Engineer: A phenylalanine on a target loop stands out at this site, lying against the second and third helices of a 76-residue minibinder. The target is a bacterial RelE/StbE family addiction module toxin.

Target sequence: MFEIKIAPQAAADLLEIKDYIENELQNPIAAHNTISKIIETYENLTVFPNVGIPVEKYVSFPTDYKFVLANNYSIFYRIEDEVIRIVRILYSRRDFVRILFGENSK

Starting binder: MSRRWRRRARRQLRRFRRRLRRLLRRIRRQLRRDGYSDDEDDDFVDAIEEYYDDLGEELIENGKPKDFEALMRLYA

The predicted pose of the binder on its target:
Amino acid sequence: MFEIKIAPQAAADLLEIKDYIENELQNPIAAHNTISKIIETYENLTVFPNVGIPVEKYVSFPTDYKFVLANNYSIFYRIEDEVIRIVRILYSRRDFVRILFGENSK
Amino acid sequence: MSRRWRRRARRQLRRFRRRLRRLLRRIRRQLRRDGYSDDEDDDFVDAIEEYYDDLGEELIENGKPKDFEALMRLYA
Repeated sequence: MFEIKIAPQAAADLLEIKDYIENELQNPIAAHNTISKIIETYENLTVFPNVGIPVEKYVSFPTDYKFVLANNYSIFYRIEDEVIRIVRILYSRRDFVRILFGENSK
Repeated sequence: MSRRWRRRARRQLRRFRRRLRRLLRRIRRQLRRDGYSDDEDDDFVDAIEEYYDDLGEELIENGKPKDFEALMRLYA
């Protein structure tokens, strides 16, 4: 039995997406629908945790990250024992390699 | 796994492929509207389609009905 845990960065990603659609695009209905679709998508990972595309197929180094799509967003996650950890939620085609693996802390 | 289940699963996989292609075309259009290059978008979309087709065939071949049903619900 798997549990979903949301990393702080992914929670912040969700808020940024919601705020952008709601405030910048002035479309609160689309904001709600997009956030609902994202949450529904990663909640369903408990049924088949390995359904996501392995990030390792698309980089030149080993990693256990996987992703699934929700609209134009990629949900990046990893599986650790019986926990599915949502690590980032990024607009598709953003430089996810740098965001996930190459960041320097300040 | 039964021959009836595999026959039904293959029909479901064909429908899933069509749904996935529609989703990916919508994503590609939105990315192009947002100014992203279409060269790597086409390769990325094709890789996603190929991955899920291979996964679906594997789940049918290995008789994994729970995992297959979960895949069929993804992007529904």

How should I read the comparisons?

Analyst: Every structure and change in binding here is a computational prediction, not an experimental observation. Each candidate is built on the incumbent, the best design so far, and compared with it.

Engineer: Take D67V. The binder's D67, in helix 3, rests against that phenylalanine, target F48.

Analyst: Predicted binding is weaker, so D67 stays. Valine still touches F48, and the contacts don't explain the loss. Simply making this position hydrophobic appears insufficient.

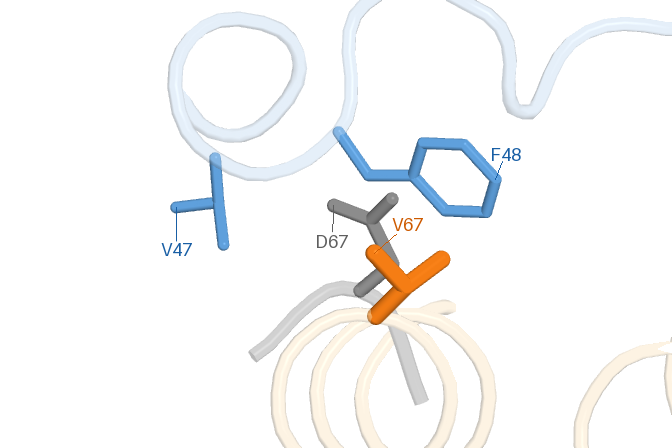
Binder edit D67V, with the old side chain in gray, the new one in orange, and target V47 and F48 in blue. Here and below, any dashes link polar atoms that lie close in one sampled model; the text follows the consensus of the predictions, so the two can differ.

Engineer: What about Y52T? This helix 2 tyrosine lies against target V51 and I53 and hydrogen-bonds to the V51 backbone.

Analyst: The candidate underperforms in silico and is set aside. Threonine only grazes I53, and neighbouring binder Y51 loses its hold on target G52. Binder L71 and A76 pick up target V51 and K37, respectively, but that apparently cannot replace the tyrosine's reach.

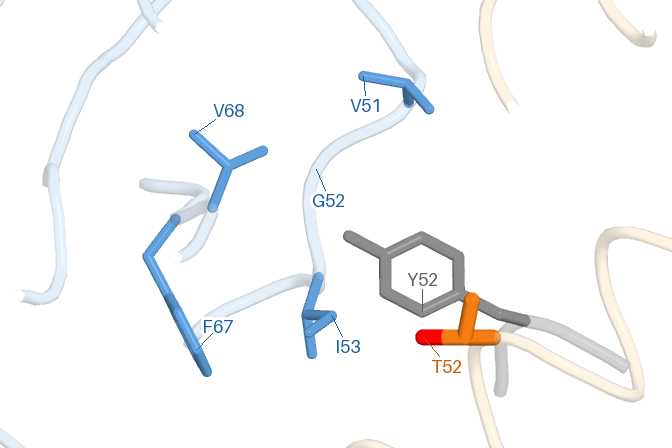
Binder edit Y52T beside target V51, G52 and I53.

Engineer: Consider I48F with L71W. Binder I48, in helix 2, contacts target I53 and L69, while L71, in helix 3, just brushes target F48 and V51.

Analyst: The pair is expected to reduce affinity sharply and is dropped. No reliable bound arrangement emerges. The aromatic rings may be too bulky for the available space, though neither edit can be blamed alone.

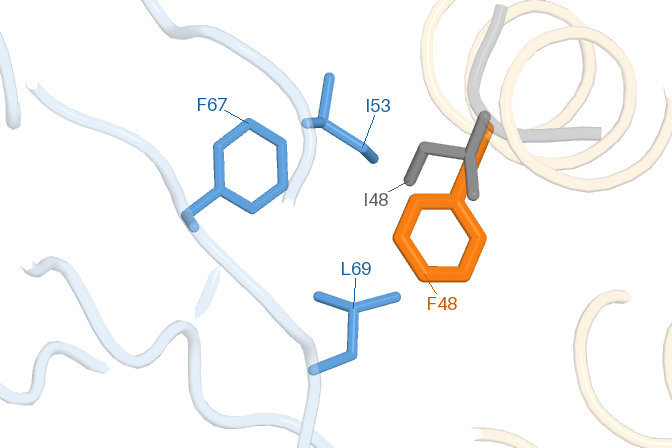
Binder edit I48F, overlaid on the incumbent's pose, with target I53, F67 and L69.

Engineer: How do L24F and Y75F fare together? L24, in helix 1, hardly reaches target L69. Y75, in the binder's terminal loop, leans on L69 and hydrogen-bonds to its backbone.

Analyst: They underperform in silico, and neither is kept. Both new rings touch L69, but the hydrogen bond disappears. Binder L31 also loses target R93, and binder L74 loses target V51. The missing hydroxyl is a plausible cause, although this pair doesn't isolate it.

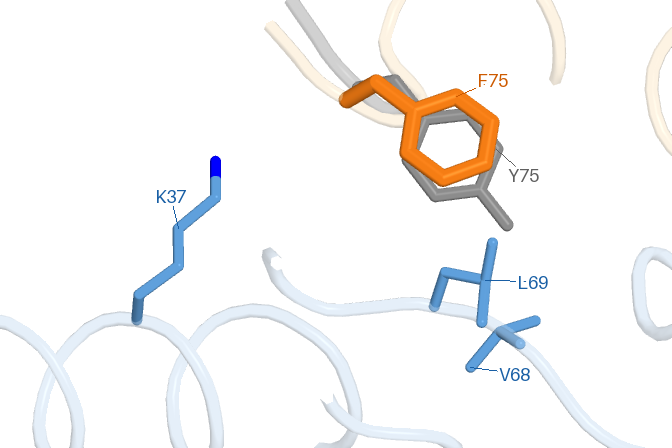
Binder edit Y75F near target K37, V68 and L69.

Engineer: D41E and Y51N are both in helix 2. D41 forms a salt bridge with target R93. Y51 spreads across target G52, I53, P54 and K57, with a hydrogen bond to the G52 backbone.

Analyst: Predicted binding is weaker, so the incumbent stands. The glutamate finds no lasting partner, the asparagine keeps only I53, and binder E40 loses its own bridge to R93. Either edit, or both, could account for the decline.

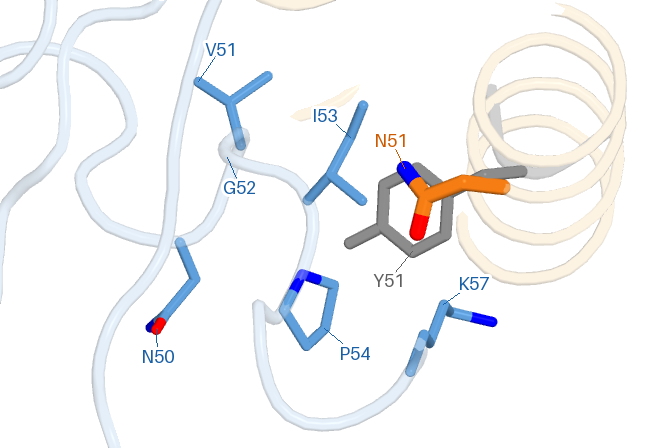
Binder edit Y51N with target G52, I53, P54 and K57.

Engineer: And L31I, in helix 1, where leucine meets target Y91, S92 and R93?

Analyst: Expected affinity is about the same, and L31 remains. Isoleucine holds Y91 and R93 but not S92, which suggests that a similarly sized hydrophobic side chain does much the same job.

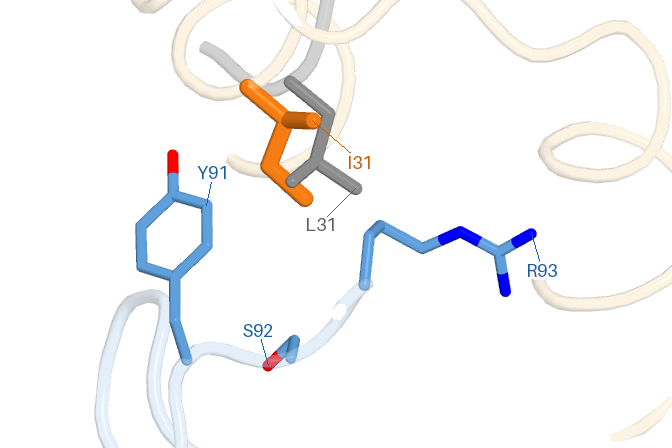
Binder edit L31I beside target Y91, S92 and R93.

Engineer: What does L59K do? That helix 2 leucine sits against target F48.

Analyst: It underperforms badly in silico and is discarded. The binder cannot be placed with confidence, so its new contacts are unknown. A charged group is probably costly where a nonpolar side chain covers the target's ring.

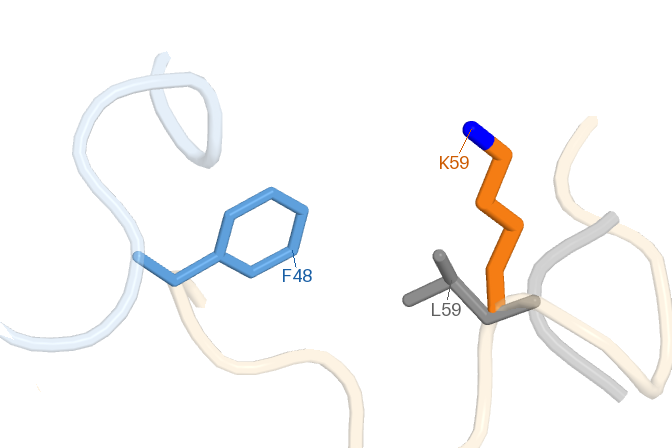
Binder edit L59K, overlaid on the incumbent's pose, with target F48.

Engineer: L71K changes the helix 3 leucine that lightly touches target F48 and V51.

Analyst: Predicted binding is far weaker, with no dependable pose, and leucine stays. So light a contact hardly explains this. L71 may help hold the binder's helices together, which would also fit the candidate containing L71W.

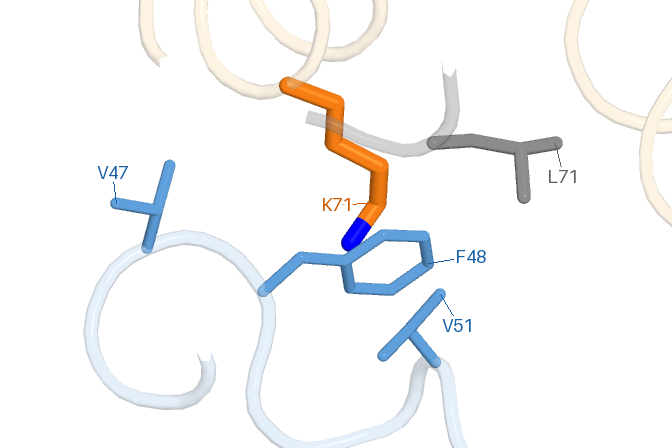
Binder edit L71K, overlaid on the incumbent's pose, with target V47, F48 and V51.

Engineer: What about Y51T alone, replacing the tyrosine that bonds to target G52 and covers I53, P54 and K57?

Analyst: That edit is expected to reduce affinity and isn't adopted. Threonine touches I53 and K57 but gives up G52 and P54, and binder D41 loses its bridge to target R93. Like asparagine, it seems too short to cover this surface and reach the backbone.

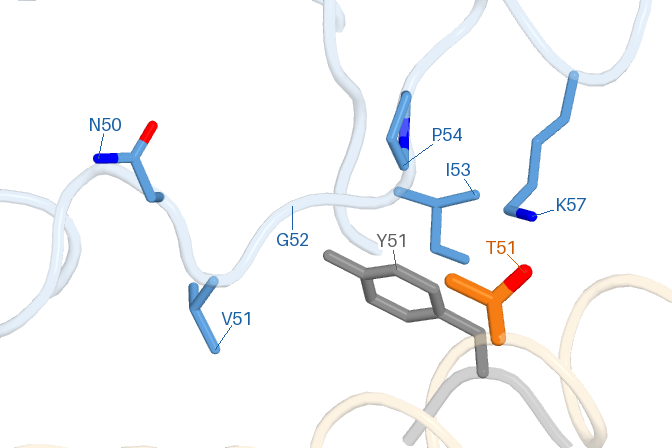
Binder edit Y51T facing target G52, I53, P54 and K57.

Engineer: Suppose E40D comes with Y52F. E40, in helix 2, pairs with target R93, while Y52 contacts target I53 and V51, bonding to the latter's backbone.

Analyst: The combination underperforms in silico, leaving the incumbent in place. Aspartate merely skims target R94, and phenylalanine retains only I53, although binder Y51 now bonds to the V51 backbone. Together with Y52T, this hints that position 52 needs both ring and hydroxyl, but E40D may contribute.

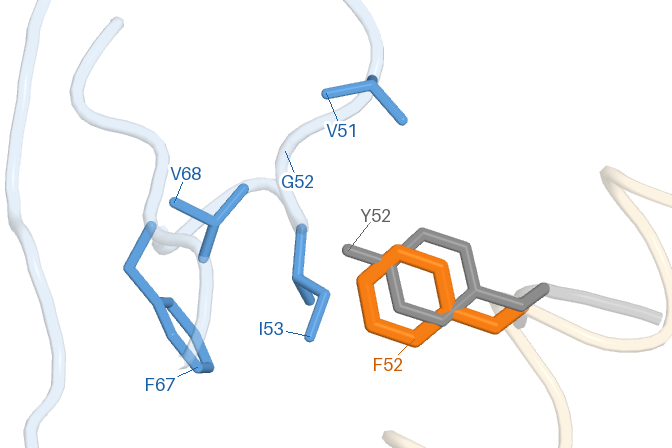
Binder edit Y52F near target V51, G52 and I53.

Engineer: How about E40S, at that same salt bridge to target R93?

Analyst: Predicted binding is essentially unchanged, so E40 is retained. Serine hydrogen-bonds to R93 instead. A neutral polar contact seems able to stand in for the charge pair.

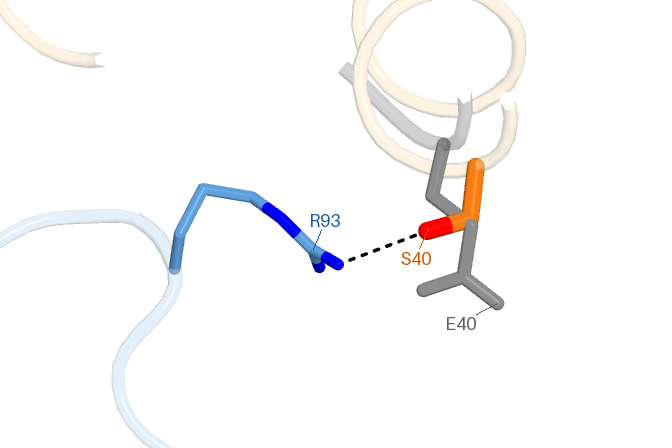
Binder edit E40S with target R93.

Engineer: Y52T also appears with Y75W. The original tyrosines touch target V51 and L69, respectively, and bond to their backbones.

Analyst: Together they are expected to reduce affinity greatly, and both are left behind. There is no trustworthy complex to inspect. Since the drop exceeds that of Y52T alone, tryptophan appears to add harm in this setting, perhaps because its larger ring cannot reproduce the tyrosine's bonding geometry.

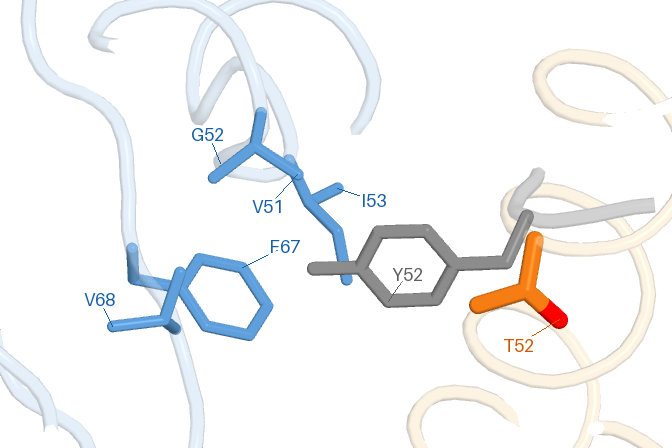
Binder edit Y52T, overlaid on the incumbent's pose, with target V51, G52 and I53.

Engineer: Take L74Y with Y75I in the terminal loop. L74 touches target V51, and Y75 has its contact and backbone bond with target L69.

Analyst: Predicted binding is weaker, and the pair isn't carried forward. The new tyrosine contacts target V51 and V68 and takes over the L69 bond, while isoleucine makes no stable contact. Target Y91 gains a hydrogen bond from binder Q30 but loses binder L31. Supplying the L69 bond from next door apparently doesn't replace the original arrangement.

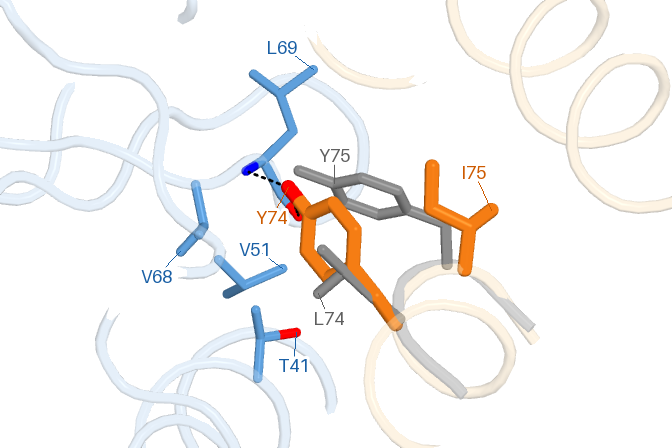
Binder edits L74Y and Y75I with target T41, V51, V68 and L69.

Engineer: What happens with D67H, at the aspartate resting on target F48?

Analyst: This candidate outperforms in silico and becomes the incumbent. Histidine touches F48 too, so the partner is unchanged. Its flat ring may suit the phenyl ring better than aspartate or valine does. Removing the charge is unlikely to be the whole explanation, since valine also does that.

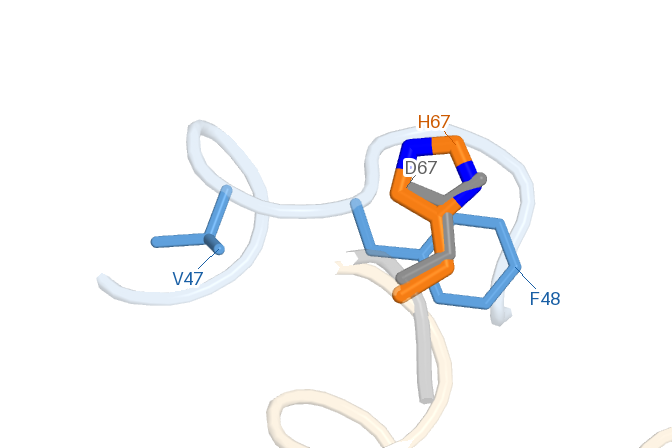
Binder edit D67H beside target V47 and F48.

Engineer: With H67 in place, L59V alters the helix 2 leucine on target F48.

Analyst: The edit is expected to enhance affinity and joins the incumbent. Valine keeps the F48 contact and, unlike lysine, is nonpolar. Farther away, binder I27 reaches target L69, and binder Q30 bonds to target N72 and the S92 backbone, while binder D34 loses its bond to target Y91. The smaller side chain may let the binder settle differently.

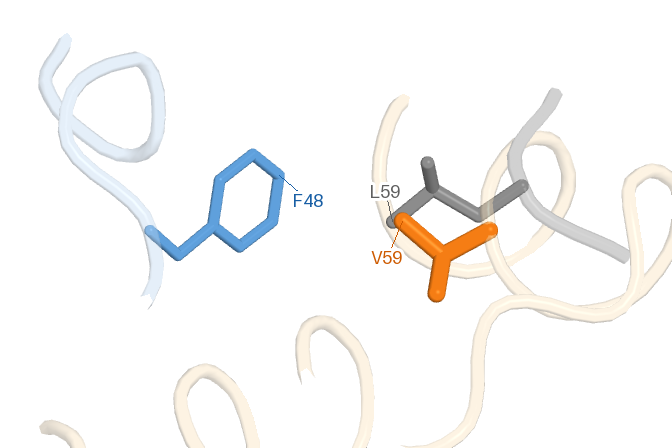
Binder edit L59V next to target F48.

Engineer: What of D41I with A47P, both in helix 2? In this incumbent D41 has no persistent target contact, and A47 touches target Y58.

Analyst: Predicted binding is stronger, so both carry forward. Isoleucine has no steady partner either, and proline stays on Y58. Binder D34 regains its bond to target Y91, and binder F44 reaches target S92. Binder I27 loses target N72, and Q30 gives up its bonds to N72 and S92. Proline restricts the backbone and might reshape the helix, but neither edit can take the credit alone.

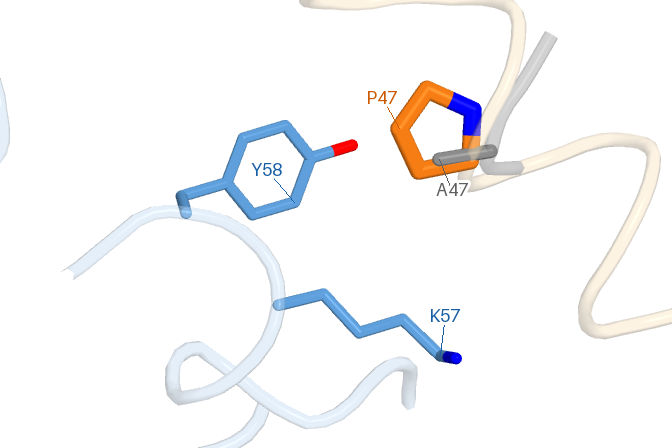
Binder edit A47P with target K57 and Y58.

Engineer: And F44K? This helix 2 phenylalanine sits among target Y58, F67, S92, R93 and F96, and its backbone hydrogen-bonds to Y58.

Analyst: It underperforms in silico, so F44 stays. Lysine preserves only the backbone bond. Binder I27 loses target L69 and binder D34 its bond to target Y91, though binder A70 and L74 gain target N44 and V68, respectively. A flexible, charged chain is probably a poor filler for this largely aromatic patch.

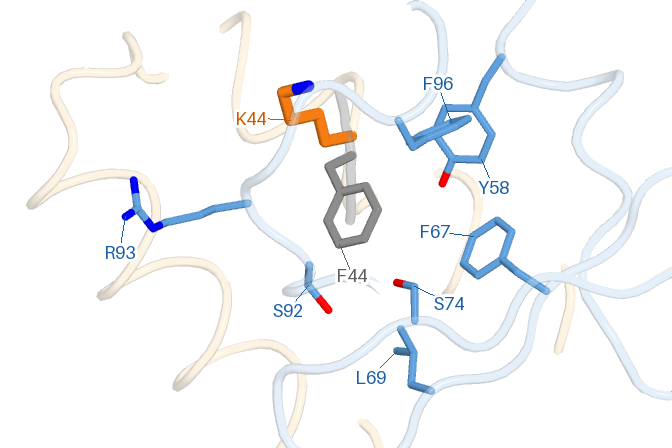
Binder edit F44K among target Y58, F67, S92, R93 and F96.

Engineer: Consider I48V with Y51L. Binder I48 now contacts target I53, F67 and L69. Y51 covers target G52, I53, P54 and K57 and bonds to the N50 and G52 backbones.

Analyst: Predicted binding is much weaker, and the incumbent holds. No convincing pose emerges. Both side chains shrink, and leucine cannot make the tyrosine's hydrogen bonds, so the middle of the interface may be underfilled. Their separate effects are unknown.

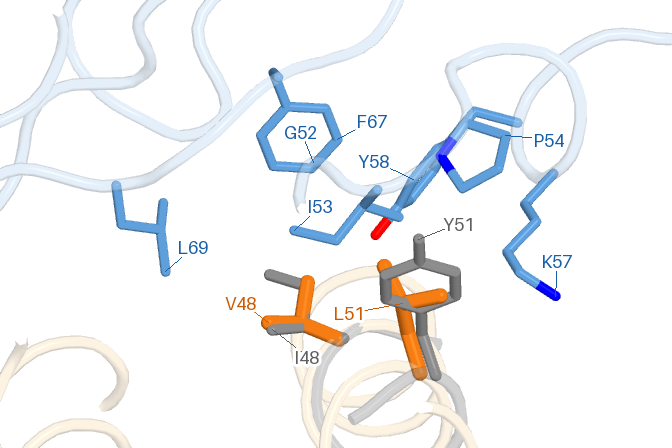
Binder edits Y51L and I48V, overlaid on the incumbent's pose, with target G52, I53, P54, K57, F67 and L69.

Engineer: How does Q30N compare? The helix 1 glutamine touches target N72 and Y91 and hydrogen-bonds to Y91.

Analyst: It performs about equally in silico, and Q30 is kept. Asparagine touches and bonds to N72, while binder L31 picks up Y91. One polar contact seems to substitute for another.

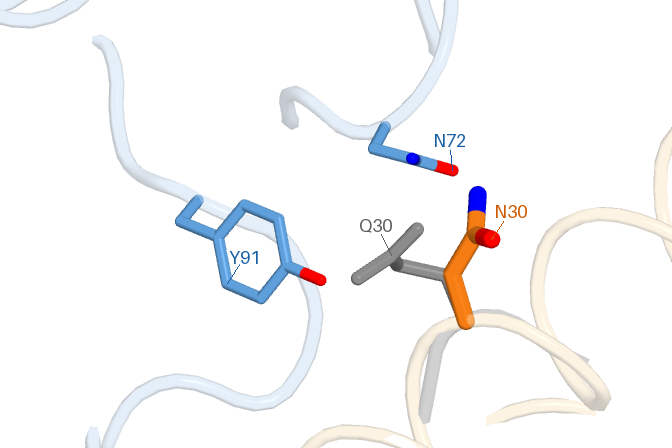
Binder edit Q30N near target N72 and Y91.

Engineer: Which design is best overall?

Analyst: The incumbent carrying D41I, A47P, L59V and D67H. Its predicted binding is far stronger than the starting design's, and its interface is modelled with confidence.

Its sequence: MSRRWRRRARRQLRRFRRRLRRLLRRIRRQLRRDGYSDDEIDDFVDPIEEYYDDLGEEVIENGKPKHFEALMRLYA

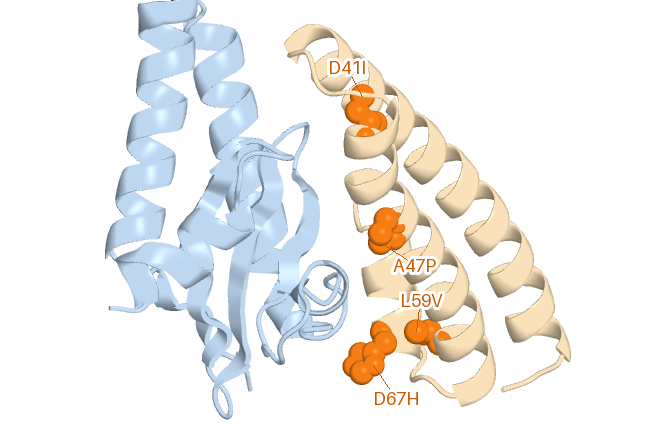
The whole final complex, with the target in pale blue, the binder in pale orange, and side chains that differ from the start as orange spheres.

Engineer: So what does this target want from a binder?

Analyst: The predictions favor a hydrophobic face on helix 2, with binder F44 among target Y58, F67 and F96, and binder I48 against target I53, F67 and L69. They also favor tyrosines at binder positions 51, 52 and 75, which combine ring contact with hydrogen bonds to the target backbone along N50 to G52 and at L69.

Around target F48, the preferred residues are a compact, nonpolar valine at binder position 59 and histidine at 67, with L71 kept nearby. Binder I41 and P47 are supported only as a pair. There is more latitude near target N72, Y91 and R93, where Q30N, L31I and E40S each leave predicted binding about level.

The predictions argue against lysine at binder positions 44, 59 or 71, valine at 67, and shortening the tyrosines at 51 or 52. On the less direct evidence of paired edits, they also discourage resizing I48 or replacing Y75.